The target is a PBS lyase HEAT-like repeat-containing protein from Methanocella conradii, or possibly one domain of it. Its site comprises the N-terminal loop and nearby helices, which present both hydrophobic and charged side chains. The binder is a 113-residue nanobody, numbered sequentially rather than by an antibody scheme. All structures and outcomes here are computed, and none is measured.

Target sequence: MQKDAPMEIRIMAIDALGEIGDSRAVEPLIELLKSDDYLYVRKRAAYTLYLFLKMEGLSDALRQKIMSHWRSWYLT

Starting nanobody: QVQLQESGGGLVQAGGSLRLSCAASGNISILVVMGWYRQAPGKEREFVAAINRKGRTYYADSVKGRFTISRDNAKNTVYLQMNSLKPEDTAVYYCASVLGLYWGQGTQVTVSS

Folding the sequences together gives this model.
Amino acid sequence: MQKDAPMEIRIMAIDALGEIGDSRAVEPLIELLKSDDYLYVRKRAAYTLYLFLKMEGLSDALRQKIMSHWRSWYLT
Amino acid sequence: QVQLQESGGGLVQAGGSLRLSCAASGNISILVVMGWYRQAPGKEREFVAAINRKGRTYYADSVKGRFTISRDNAKNTVYLQMNSLKPEDTAVYYCASVLGLYWGQGTQVTVSS
């Protein structure tokens, strides 16, 4: 039934995390990229992770974590 | 590093009310949309309600009109006011961010007929 919040709510939260730019959002965004049932939610998470990659100050560990998931997903 | 702690669960007769609280601590800036979920015995977890930073609310159809989510940003606390409770509302209620990274441990709500 409704195991997760509706797609529109999840999209809104993803966009807000990208606007805030707090790198602690990277982990949940990667999880959405890997496992959300809806392609549109996964695409929005991927785009938002791309925005984090453009940030100054993102740690090397987080950058590598994003790259390991984002590049593979985005190119398919 | 966010901690969420639920409280306010308990046993209540059908038709009664309960108010759940979820206190957030730690780095709360990423708690942009908070929600309540529930899981009844033998069933999958289901979404109940969510609220964003500006106070816009969202509800599952099964609780619309009976449950009200609210937040007090000064106290970093989210509430779920549950009215007109039915036995089918019996579940463990979890506070969580709607993107799923941060979850409370749950609080039991039992509605007896």

Initially, the nanobody's CDR1 lies against target Leu17, Asp22 and Arg24, CDR2 against Ile9, Met12 and Ile20, and CDR3 against the surface around Ala13 and Leu32. The framework meets the target's N-terminal loop. Each step mutates the baseline, the best nanobody so far.

Step 1 introduces Ser29Gln/Leu99Ile/Gly100Met, and of the two designs, the variant is the better predicted binder. In CDR3, Gly100 had no steady contact, whereas methionine lies against target Leu17, Arg24, Ala25 and Pro28. Ile99 keeps most of leucine's partners, and Gln29 gives up serine's hydrogen bond to target Asp22. Added hydrophobic burial at 100 is a plausible cause, though it is not isolated. The variant becomes the baseline.

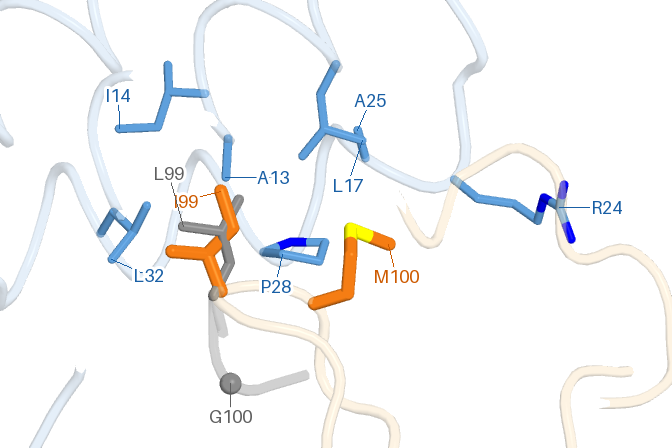
Leu99Ile and Gly100Met near target Leu17, Pro28 and Leu32, with old side chains gray, new ones orange and target residues blue. These views use one predicted model apiece and draw its polar contacts as dashes; the discussion ignores those that don't recur across predictions.

In step 2, carrying Gln29Tyr/Ile30Leu/Tyr58Phe, the modelled complex appears far less stable than the baseline. Ile30 had rested on target Asp22 and Arg24, and Tyr58 on Ile9. The variant cannot be placed reliably, so its contacts offer no explanation.

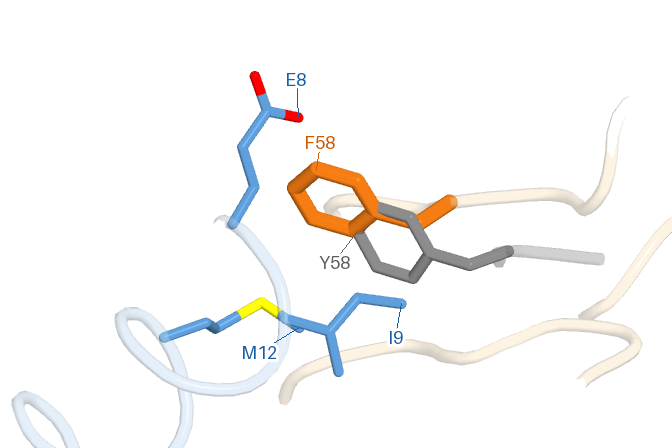
Tyr58Phe near target Glu8, Ile9 and Met12.

Step 3, Tyr58Val/Ile99Leu, renders the nanobody a weaker predicted binder. Val58 still touches target Ile9, and Leu99 regains Ile14. However, nanobody Asn27 loses its backbone hydrogen bond to target Arg24 and Val32 leaves Ala13, suggesting a small, unfavorable shift of CDR1.

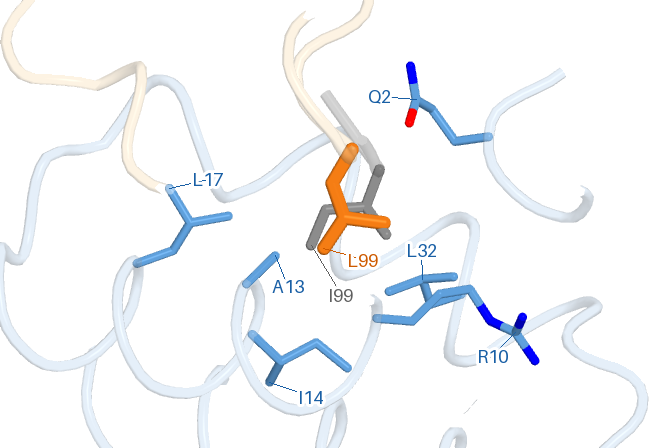
Ile99Leu near target Arg10, Ala13, Ile14 and Leu32.

With Val32Leu/Ile99Phe in step 4, the variant seems, in the model, to bind far less strongly. No dependable pose emerges. Nanobody Val32 and Ile99 both sat against target Ala13 and Leu17, so enlarging them together may crowd the helix face.

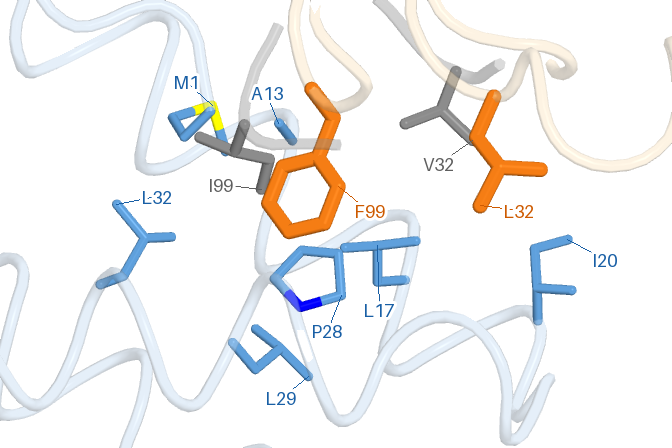
Val32Leu and Ile99Phe near target Ala13, Leu17 and Leu32.

The step 5 variant, Ile99Gln/Tyr102Phe, shows greatly reduced predicted binding. Its placement is uncertain. Tyr102 only grazed target Arg24, so the likelier liability is a polar amide replacing isoleucine against target Leu17 and Leu32.

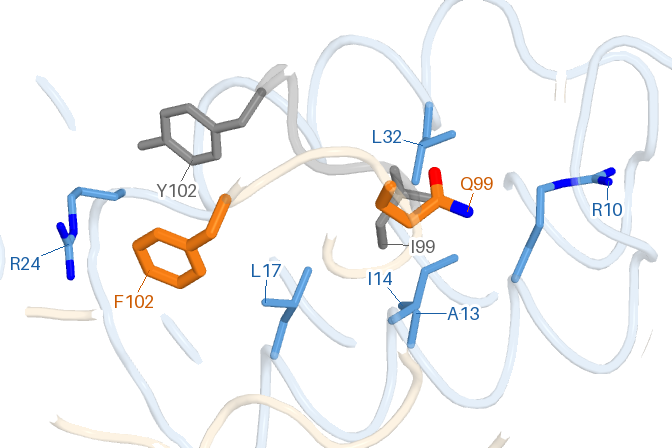
Ile99Gln and Tyr102Phe near target Leu17, Arg24 and Leu32.

In step 6, the computed effect of Asn27Gln/Arg56Lys on binding is about neutral. Gln27 keeps a hydrogen bond to target Arg24 but loses the backbone bond and packing, while Lys56 fails to retain arginine's salt bridge to target Glu8. Those interactions thus appear dispensable. The baseline stands.

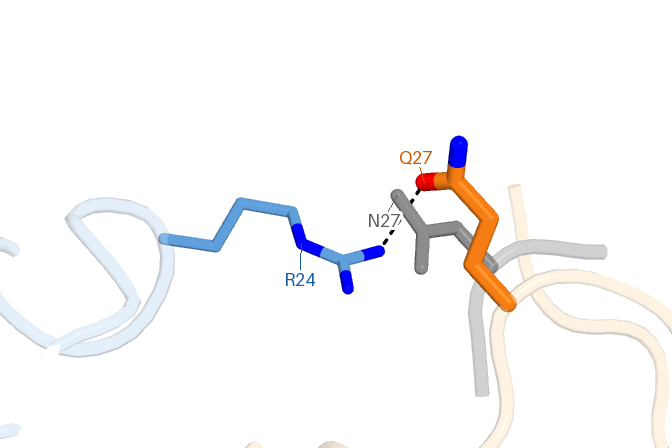
Asn27Gln beside target Arg24.

Step 7 tests Val32Thr/Ile99Leu, and the baseline is by far the better predicted binder. The variant has no reliable pose. Threonine resembles valine in shape but would bring a hydroxyl to target Ala13, Ala16 and Leu17, which offer no side-chain partner for it. Leu99 may also contribute.

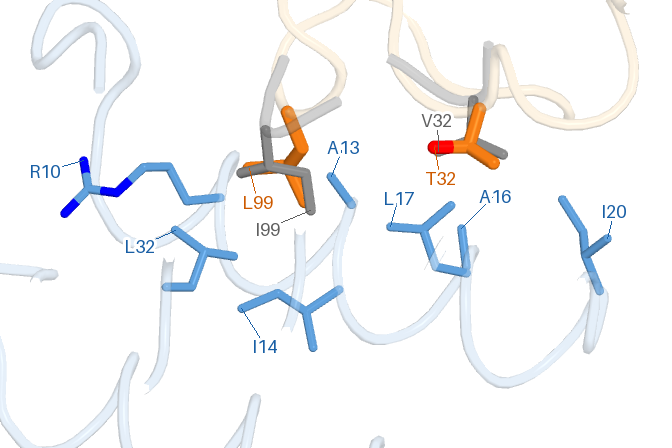
Val32Thr and Ile99Leu near target Ala13, Ala16 and Leu17.

Carrying Asn27Gly/Tyr58Ser in step 8, the modelled complex appears more stable. Gly27 forfeits the hydrogen bonds to target Arg24, and Ser58 touches Pro6 in place of Ile9. Nanobody Val33 now reaches target Ile9, and Arg56 reaches Met12. Smaller side chains may let the nanobody settle closer, although neither mutation is tested alone. Both are carried forward.

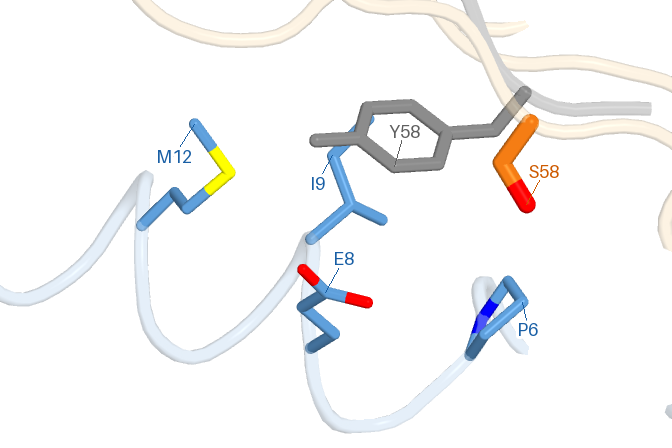
Tyr58Ser near target Pro6, Ile9 and Met12.

Step 9, Ile30Glu/Arg56Lys, leaves the nanobody far weaker in predicted binding. The model finds no trustworthy pose. Since Lys56 was tolerated in step 6, suspicion falls on Glu30, which would replace a hydrophobic contact with a negative charge beside target Asp22.

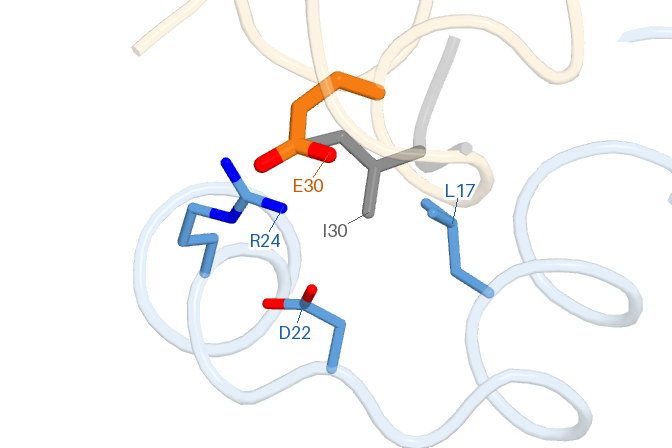
Ile30Glu, laid onto the baseline pose, near target Leu17, Asp22 and Arg24.

In step 10, the Ala50Thr/Arg56Gly variant is expected to bind less strongly. Thr50 contacts target Ile9 as alanine did, but Gly56 loses both Glu8 and Met12. The Val33 and Ser58 contacts gained in step 8 also disappear. Either extra bulk at 50 or the missing side chain at 56 could be responsible.

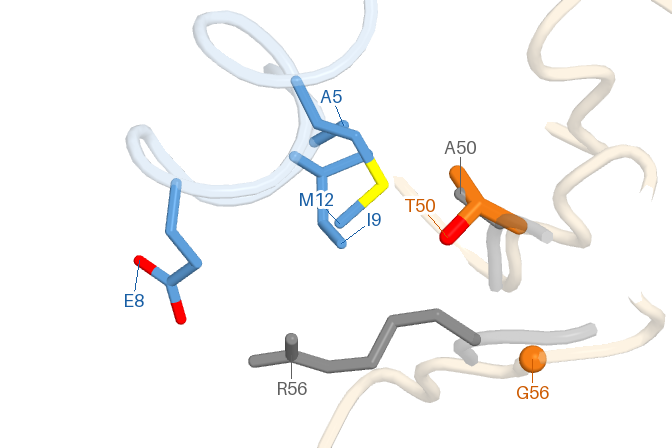
Ala50Thr and Arg56Gly near target Glu8, Ile9 and Met12.

Step 11, Ile30Tyr/Val33Leu/Arg56Met, shows sharply reduced predicted binding. The variant's position is unresolved. Val33 lay against target Ile9 and Ala13, and Ile30 against Asp22 and Arg24, so larger residues may not fit along CDR1.

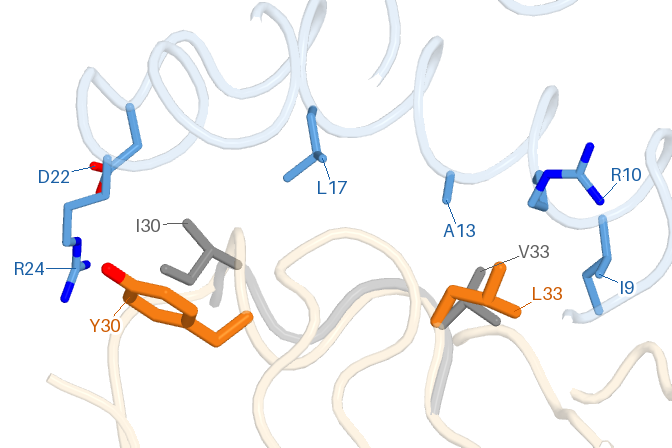
Ile30Tyr and Val33Leu, laid onto the baseline pose, near target Ile9, Ala13 and Arg24.

The predicted effect of Lys54Arg/Leu101Gly in step 12 is an improvement. Neither position touches the target steadily in the baseline or the variant, so contacts do not explain the gain. An indirect effect on loop shape is possible. This variant becomes the baseline.

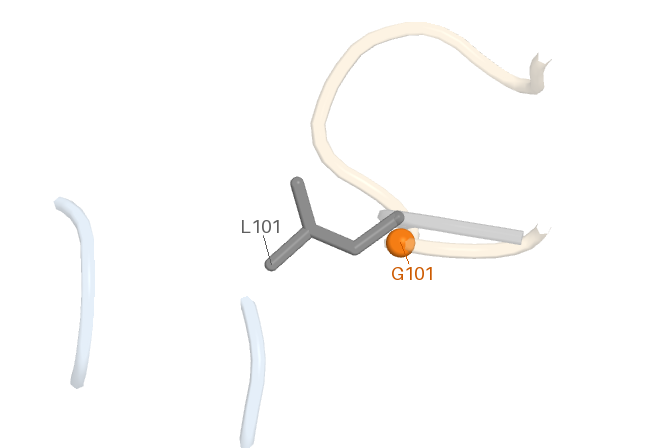
Leu101Gly, with no target residue close enough to be drawn.

Step 13 makes Gly27Asn/Val98Ala/Tyr102Ser, and the baseline is much the stronger binder in the computation. No credible pose results. Alanine would shorten the side chain that met target Ala5, while residues 27 and 102 only brushed Arg24. The individual effects cannot be separated.

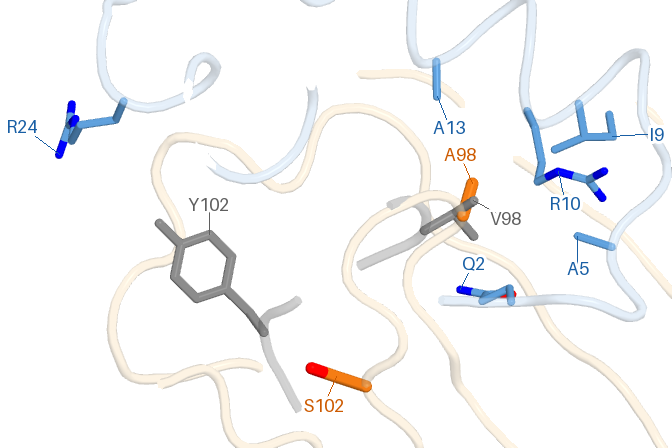
Val98Ala and Tyr102Ser near target Ala5, Ile9 and Arg24.

With Ile30Val/Arg53His/Tyr102Asn in step 14, the modelled complex appears far less stable. His53 gains packing on target Ala16, Glu19 and Ile20, and His53 and Arg54 both form polar interactions with Glu19. However, Val30 loses isoleucine's hold on target Leu17, Asp22 and Arg24, and Asn102 touches nothing steadily. Nanobody Val32 leaves Ala13, Val33 leaves Ile9, and the Glu44 salt bridge to target Lys3 breaks. The new CDR2 contacts apparently do not compensate.

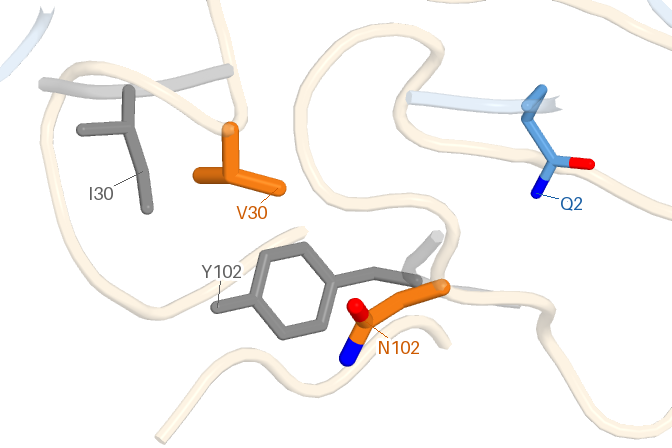
Ile30Val and Tyr102Asn, with the baseline nanobody laid onto the new pose and target Gln2 drawn.

Step 15, Gln29Tyr/Val32Phe, renders predicted binding far weaker. The variant cannot be positioned with confidence. Gln29 had rested on target Ile20, and a ring at 32 may be too large for valine's place against target Ala13 and Ala16. Tyr29, also present in step 2, could share the blame.

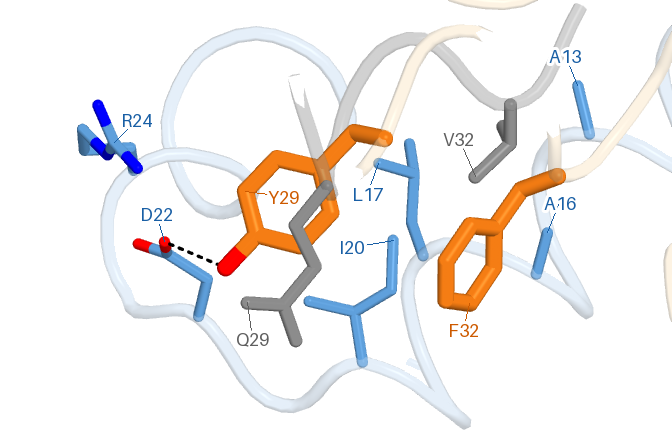
Gln29Tyr and Val32Phe near target Ala13, Ala16 and Ile20.

In step 16, the Asn52Ser/Arg56Ile variant is expected to bind about as strongly as the baseline. Residue 52 is marginal in both, and Ile56 lies against target Met12 as arginine did, suggesting that this contact needs no charge. The baseline is kept.

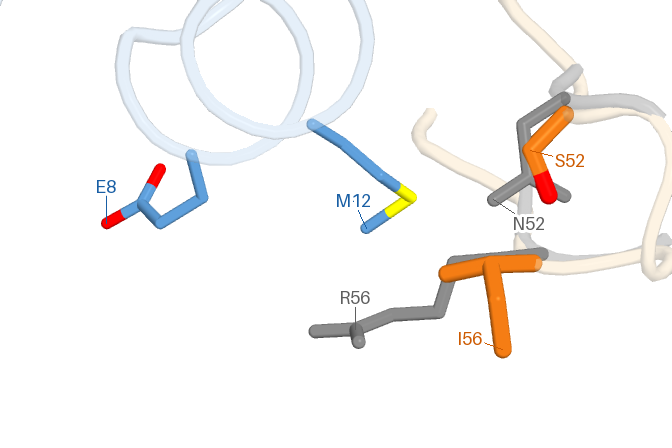
Asn52Ser and Arg56Ile near target Glu8 and Met12.

The step 17 variant, Gly27Lys/Val33Tyr, shows much poorer computed binding. It has no settled pose. Tyrosine may overfill valine's space against target Ile9 and Ala13, and lysine would bring a like charge toward target Arg24.

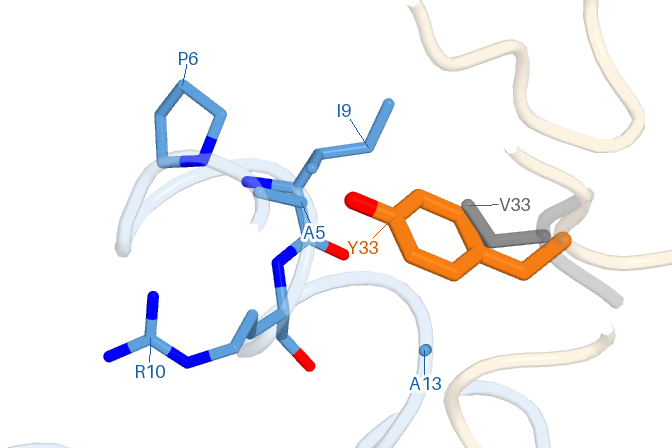
Val33Tyr, laid onto the baseline pose, near target Ile9, Arg10 and Ala13.

In step 18, the predicted effect of Val32Ile/Met100Thr on binding is a large reduction. Ile32 exchanges target Ala13 for Ile20, and the shorter Thr100 keeps Leu17 and Pro28 but loses Arg24 and Ala25. Nanobody Ile30 also leaves target Leu17. Together these changes suggest a looser hydrophobic core.

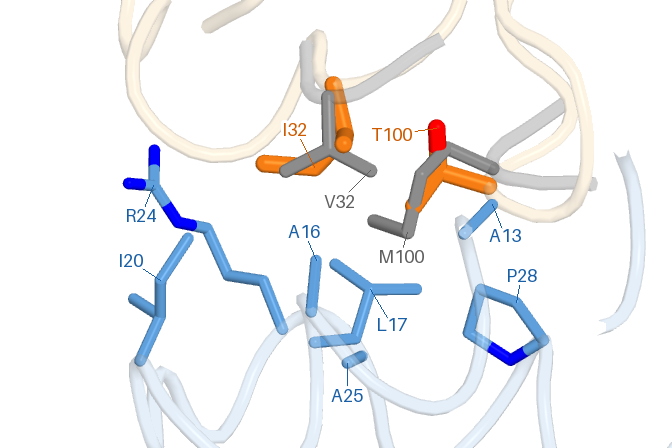
Val32Ile and Met100Thr near target Ala13, Leu17, Arg24 and Pro28.

The best design overall is the step 12 variant, Asn27Gly/Ser29Gln/Lys54Arg/Tyr58Ser/Leu99Ile/Gly100Met/Leu101Gly. It is predicted to bind far better than the starting nanobody, with moderate confidence in the modelled interface.

Final nanobody: QVQLQESGGGLVQAGGSLRLSCAASGGIQILVVMGWYRQAPGKEREFVAAINRRGRTSYADSVKGRFTISRDNAKNTVYLQMNSLKPEDTAVYYCASVIMGYWGQGTQVTVSS

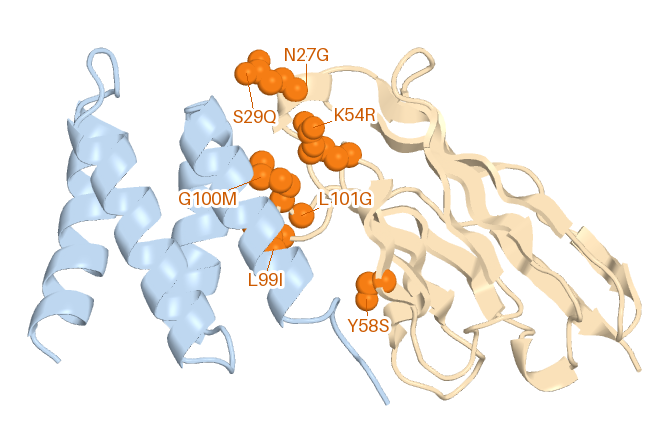
The final complex, with the target pale blue, the nanobody pale orange and side chains that differ from the start as orange spheres.

Because every step combines mutations, preferences at single positions remain inferences. The predictions favor a closely fitted hydrophobic core around target Ala13 and Leu17. On the nanobody, that means isoleucine at 30, compact valines at 32 and 33, isoleucine at 99, and a long, flexible methionine at 100 reaching target Ala25 and Pro28. Framework Phe47 holds the target's N-terminal loop through packing and a backbone hydrogen bond, supported by Glu44 pairing with target Lys3 and Val98 resting on Ala5.

At the edges, the predictions favor small residues at 27, 50 and 58 and a side chain at 56 able to reach target Met12. Hydrogen bonds from 27 and the salt bridge to target Glu8 appear expendable. The changes to avoid are added bulk at 32 or 33, polar or charged residues at 30, 32 or 99, and shorter side chains at 30 or 100.